# Varying an antibody Fv against ComFB

The starting design is an antibody Fv that sits along a helix of ComFB, a late competence development protein from Eubacteriales. The target sequence may cover just one domain of the protein.

Target: MEVILKNVMEQMVLQKLDETIDKLGCCKCDKCRMDIASYALNRLPPKYVATYEGEVYSKLDTLSLQYETDLLNELYQAAQVVTQNPRHKVS

Starting design: VH: QVQLVQSGAEVKKPGASVKVSCKASGYTFTNVIMHWVRQAPGQGLEWMGRIVIGVDDIKYAPRLQDRVTMTRDTSTSTVYMELSSLRSEDTAVYYCARISLGTGLEYWGQGTTVTVSS VL: DVVMTQSPLSLPVTLGQPASISCKSSQSLVDSLGDTQLHWFQQRPGQSPRRLIYKASNRASGVPDRFSGSGSGTDFTLKISRVEAEDVGVYYCMQLKQAPATFGQGTRLEIK

Structure prediction before any mutation:
């Protein structure tokens, strides 16, 4: 089993985004989802760990009150930015 | 910069309700997170709950959850805390507070005195 | 609920001398990301609380360097290296690890 270097915030951001996206008032397409996640990740402190593949996803279930609050806040702000400046193709 | 301005003092009778407002402003400020904390006369601080305004995600302190309601008006950057079925022990100064990213409580309103007396 | 216990509750200090306030939690405040969700606040007489220290040891912006925080797990300390007259007030520790967020009882610092 290979040790990997991972920013655990990536999984946390994506999971929380998918849990809350219906409340964010934004486009749910894959490009907009990734733009929201990218914007939020760039505003959150990274949390790099050296870990075995497959061990990262469990951290979302134990987020502190402070981190959950900050994460929700950043996702909302990211959704506002992406909604005002969408980068997906409009047909 | 960030400023939290609360509504004025209130005097209420037992069994009534009170609704305290907290308005946020500032060029970098968004009204997306608000905590409510109260302090009875001569006592310490008690957390009442918090709202993430943009997603309407609310956590209440379990001791108060049957009587407290937090709401928001995103168009005016204002949050409200309503406490119902008031008792004398609800006499306190009520504070709103905003947390910035990665820190504890960062900005506090000036406080709203609520007095519950017969 | 996480119970936060401060000591002492009353702390008379001579100007220029150090002060130390203890805060103990009923469970570990280290979260799943390895951060310690323990914060310190100051409330001067007649004022709203103000942030001093976040995540146990990080000084908030604008807070004098005579204030420092330390500790881990369940035992935390706020230190003032040299007490000044403006430091009079009540000091609270607070945990933001889990809901409900909870405060210590407060430590009243007075100049004797």

Residues are numbered sequentially along each chain, not by an antibody scheme. Binder residues are marked VH or VL, and unmarked ones belong to ComFB. All structures and binding outcomes here come from computation, not measurement.

VL holds one end of the helix, where its CDR-L3 backbone hydrogen-bonds to the backbone of Leu65 and Gln66, while CDR-L1 covers Ser64 and Tyr67. VH follows the helix onward, over Thr69, Leu72 and Asn73 to Tyr76 and Gln77. Each variant is compared with the current lead, initially this design.

## CDR-L3 at the start of the helix

VL Ala99Leu comes out level in the prediction. The alanine rests against Leu65, whereas the larger leucine finds no lasting contact. VH Lys59 also loses its contact with Leu65 and its salt bridge to Glu68, without evident cost. Alanine stays.

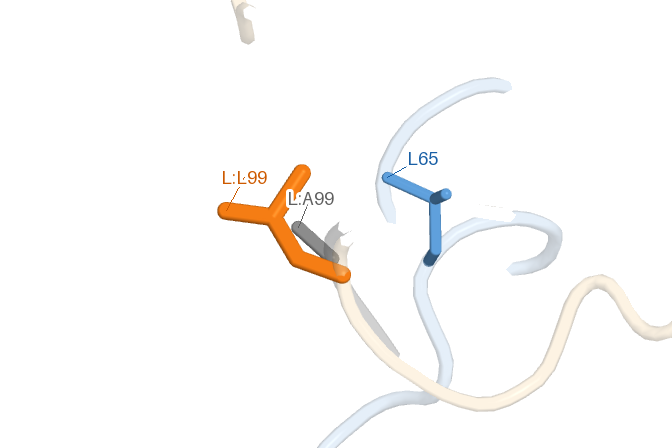
VL Ala99Leu beside Leu65, with the old side chain in gray, the new one in orange and the target in blue. Here and below, any dashes link polar atoms that lie close in one sampled model; the discussion ignores those that don't recur across predictions.

VL Leu96Gly scores about the same as the current lead and is not kept. Side-chain packing against Gln66 disappears, but the backbone hydrogen bonds to Leu65 and Gln66 survive, suggesting that this position works mainly through its main chain.

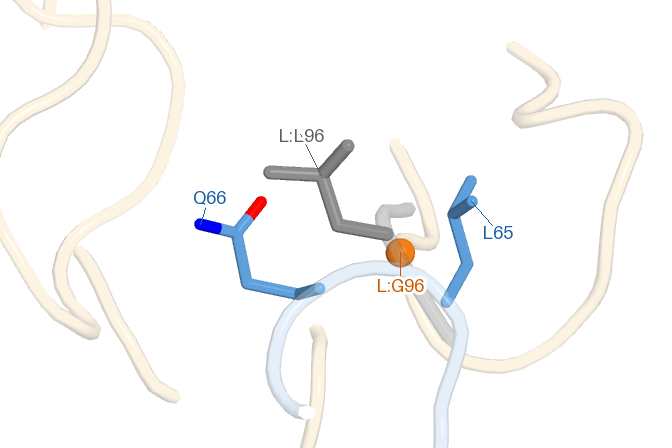
VL Leu96Gly with Leu65 and Gln66.

## CDR-H1 along the helix

With VH Ile33Leu, the prediction hardly moves. Leucine lies against Thr69 and Asn73 just as its isomer does, though VH Val55 loses touch with Tyr76. The current lead is unchanged.

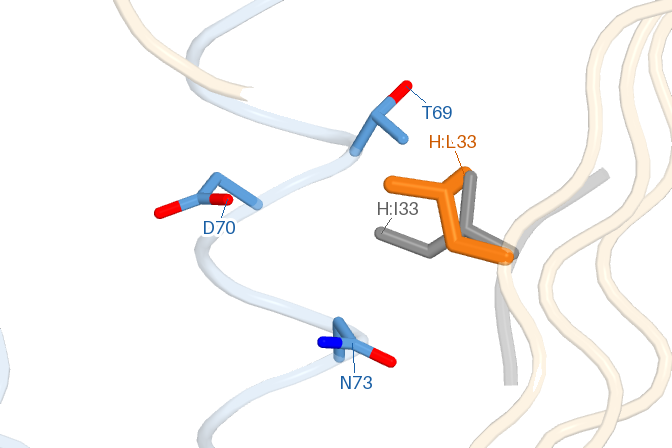
VH Ile33Leu facing Thr69, Asp70 and Asn73.

VH Thr30Tyr also ends in a tie and is set aside. Threonine hydrogen-bonds to Gln77, which the tyrosine only grazes, while VL Leu33 gains a backbone hydrogen bond to Lys47. The threonine's bond appears dispensable.

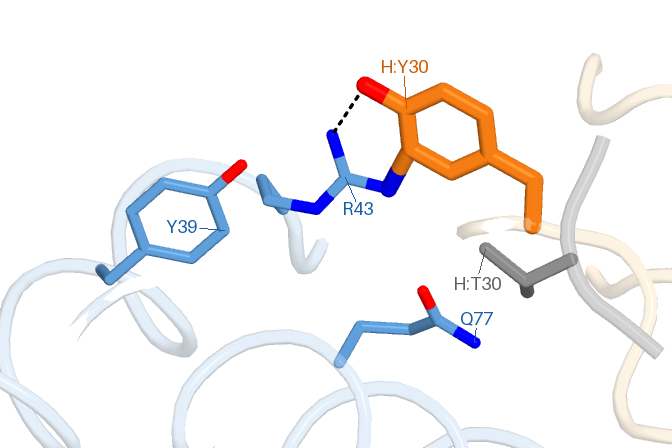
VH Thr30Tyr with Tyr39, Arg43 and Gln77, the old binder overlaid on the new pose.

## CDR-H3 beside Asp70

VH Leu101Arg comes out ahead in the prediction and becomes the current lead. Leucine offers only hydrocarbon to the acidic Asp70. Arginine keeps that contact, adds a salt bridge and also leans on Gln66. The charge pairing plausibly helps in this setting, even though VL Asp31 and VL Asp35 lose contacts with Tyr67 and the latter gives up its salt bridge to Lys47.

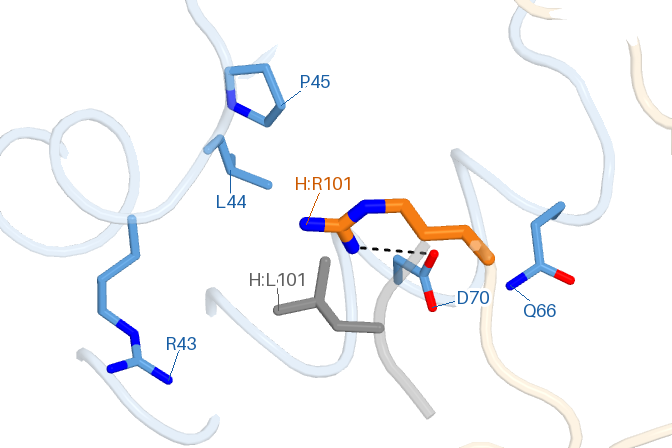
VH Leu101Arg among Arg43, Pro45, Gln66 and Asp70, the old binder overlaid on the new pose.

## Around Tyr76 and Gln77

By the score, VH Gly54Ile is inferior, so glycine stays. Isoleucine presses on Tyr76, which glycine scarcely reaches, but the surroundings rearrange. VH Arg50 and VH Val52 let go of Thr69, with the arginine now pairing with Glu68, while VH Ile33 picks up Leu72 and VH Ile99 picks up Thr69. The added bulk may disturb how CDR-H2 sits.

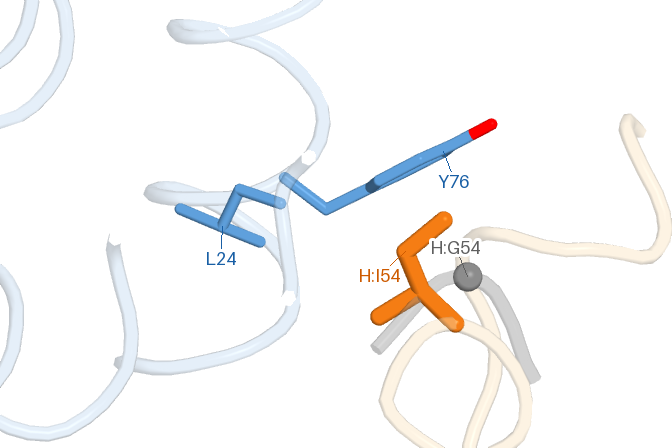
VH Gly54Ile near Leu24 and Tyr76.

VH Asn31Asp makes little difference to the prediction and is not carried forward. A hydrogen bond to Gln77 gives way to simple packing, while VL Asp31 and VL Asp35 recover contacts with Tyr67. Again, bonding to Gln77 seems optional.

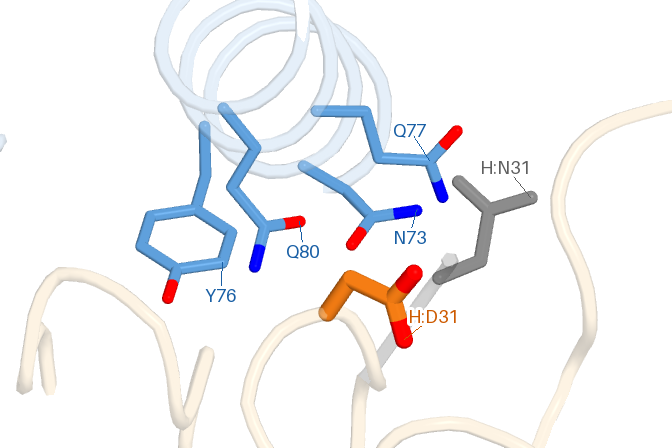
VH Asn31Asp with Asn73, Tyr76, Gln77 and Gln80, the old binder overlaid on the new pose.

## CDR-H3 facing Gln66

The variant VH Ile99Asn is superior by the score and takes over as the current lead. Isoleucine merely brushes Gln66, but asparagine hydrogen-bonds to both Gln66 and Asp70. An amide can donate and accept hydrogen bonds, which probably suits this polar patch. The backbone of VH Gly104 now bonds to Gln66 too, and VH Val55 meets Leu24.

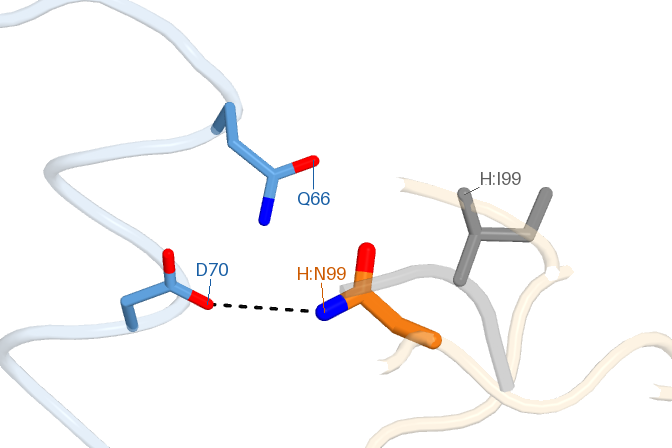
VH Ile99Asn with Gln66 and Asp70.

## The CDR-H2 turn

VH Gly54Glu falls behind in the prediction and is dropped. Glutamate turns glycine's faint contact with Tyr76 into packing and a hydrogen bond. However, VH Thr30 loses Tyr76, and VH Asn31 trades its backbone hydrogen bond to Asn73 for packing. Since both a hydrophobic and a charged replacement fare worse, glycine's small size or backbone freedom is probably what matters.

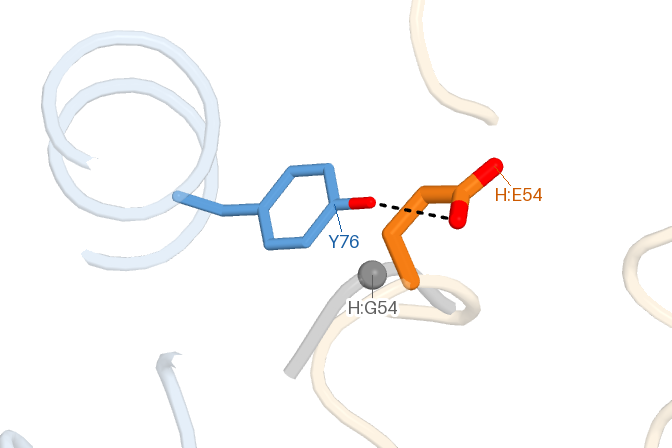
VH Gly54Glu beside Tyr76.

## The tip of CDR-H3

VH Arg101Lys ties with the current lead, which keeps its arginine. By now that arginine lies against Asp70 and Glu74, forms its salt bridge with Glu74 and hydrogen-bonds to the Arg43 backbone. Lysine reproduces all of this, with no evident penalty for bringing its positive charge near that of Arg43.

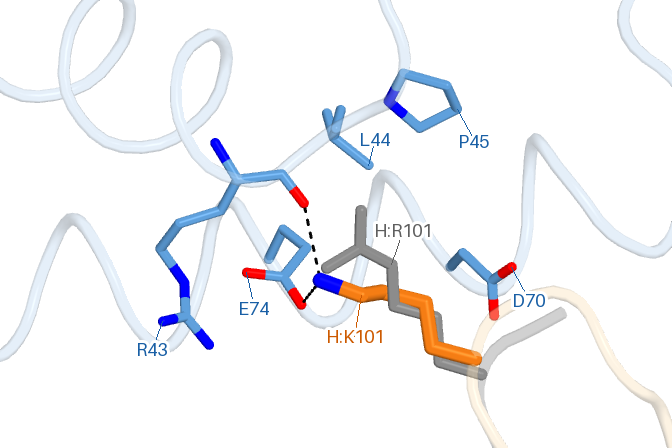
VH Arg101Lys among Arg43, Leu44, Pro45, Asp70 and Glu74.

The score is essentially unchanged by VH Ser100Thr. Both residues make only glancing contact with Gln66, so the extra methyl group seems to have nothing to engage. Serine remains.

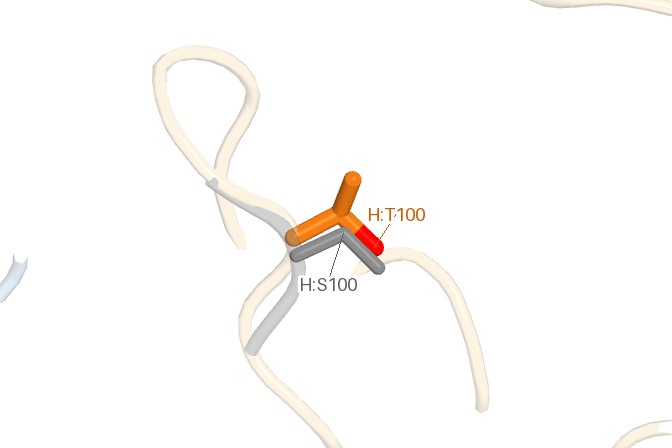
VH Ser100Thr, with no target residue close enough to draw.

VH Arg101Leu, which restores the starting residue, comes out about even. Leucine keeps the contact with Asp70 but loses Arg43 and Glu74, and VH Val55 leaves Leu24. Meanwhile, VL Asp31 regains Tyr67, VL Ser32 bonds to the Thr62 backbone and VL Asp35 pairs with Lys47.

These CDR-L1 gains may compensate, or VH Asn99 may already supply the polar partner that Asp70 needs. Arginine is retained, but its earlier advantage appears to depend on context.

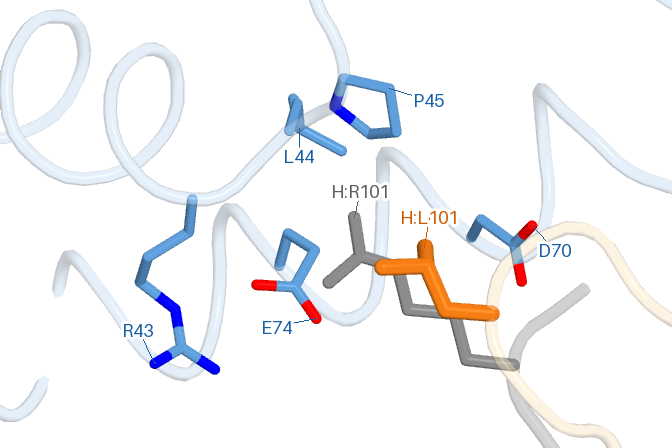
VH Arg101Leu with Arg43, Leu44, Pro45, Asp70 and Glu74.

VH Gly102Arg proves inferior by the score and is not kept. The backbone hydrogen bond to Asp70 persists, and the new side chain reaches Pro45. Yet VH Arg101 comes off Asp70, VH Asp57 loses its salt bridge to Lys23, and VH Asn31 loses its backbone bond to Asn73. Accommodating the long side chain seems to cost more than it adds.

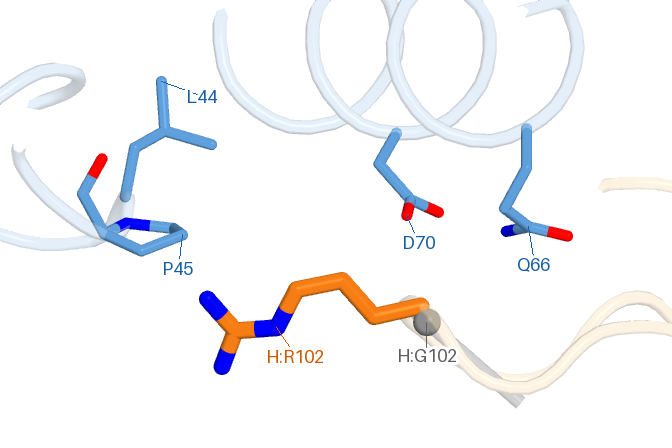
VH Gly102Arg near Leu44, Pro45, Gln66 and Asp70.

## CDR-H1 over Thr69 and Asn73

The prediction puts VH Ile33Ala ahead, making it the current lead. Alanine hardly reaches Thr69 and Asn73, where isoleucine packs, and VH Asn31 loses its backbone bond to Asn73. In exchange, VH Arg50 forms a salt bridge with Glu68 and VL Leu96 settles against Leu65. Given leucine's earlier tie here, less bulk may be what lets the Fv sit more favorably, although the local contacts alone do not explain the gain.

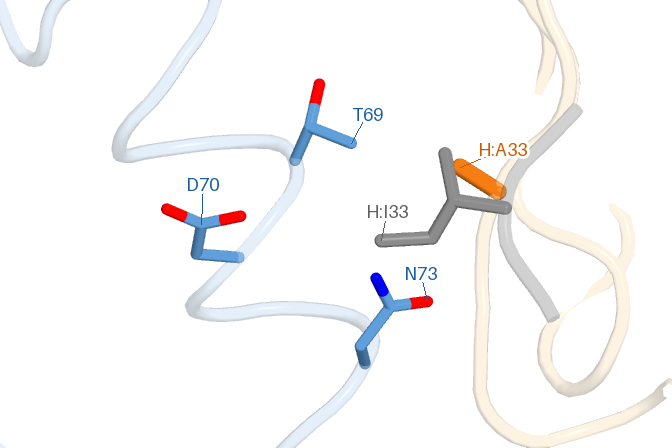
VH Ile33Ala facing Thr69, Asp70 and Asn73.

## CDR-L3 beside Leu65

VL Lys97Ala lands neither ahead nor behind, and lysine stays. Either residue makes the same backbone hydrogen bond with Leu65, so the side chain seems to matter little. VL Leu33 loses contact with Lys47 at no apparent cost.

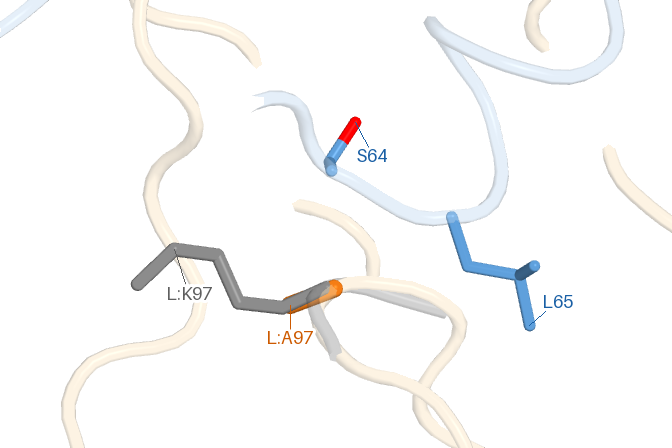
VL Lys97Ala with Ser64 and Leu65.

## The whole interface

The best design overall carries VH Ile33Ala/Ile99Asn/Leu101Arg and comes out far ahead of the starting design, with a confidently predicted interface.

Final design: VH: QVQLVQSGAEVKKPGASVKVSCKASGYTFTNVAMHWVRQAPGQGLEWMGRIVIGVDDIKYAPRLQDRVTMTRDTSTSTVYMELSSLRSEDTAVYYCARNSRGTGLEYWGQGTTVTVSS VL: DVVMTQSPLSLPVTLGQPASISCKSSQSLVDSLGDTQLHWFQQRPGQSPRRLIYKASNRASGVPDRFSGSGSGTDFTLKISRVEAEDVGVYYCMQLKQAPATFGQGTRLEIK

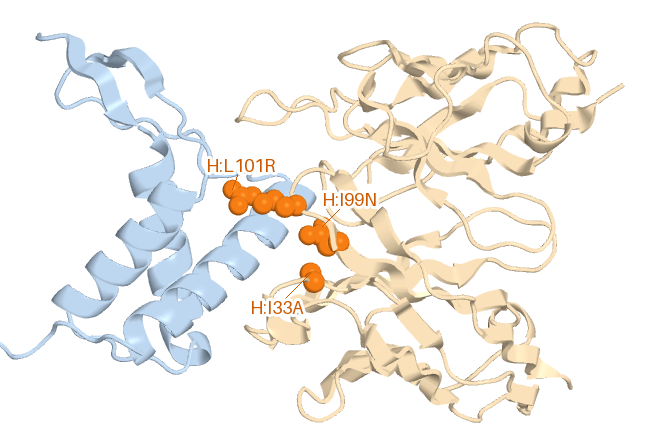
The final complex, with ComFB in pale blue, the Fv in pale orange and the side chains that differ from the start as orange spheres.

The predictions favor a binder that meets Gln66 and Asp70 with polar groups: an amide at VH position 99, supported by backbone hydrogen bonds from VH Ser100, VH Gly102 and VH Gly104. A long, positive side chain at VH position 101 reaches Glu74 and the Arg43 backbone, although leucine does about as well once VH Asn99 is present.

Around this center, the model pairs VH Arg50 and VH Lys59 with Glu68, and VH Asp57 with Lys23. Hydrophobic contact comes from VH Val52 on Leu72, VL Leu33 on Tyr67, and VH Trp47 and VL Ala99 on Leu65. VL positions 96 and 97 hold the start of the helix through their backbone, and each tolerates a smaller residue.

Elsewhere the predictions favor staying small, with alanine at VH position 33 and glycine at VH positions 54 and 102. They argue against bulky side chains at these sites, where extra local contact comes with losses in other parts of the interface.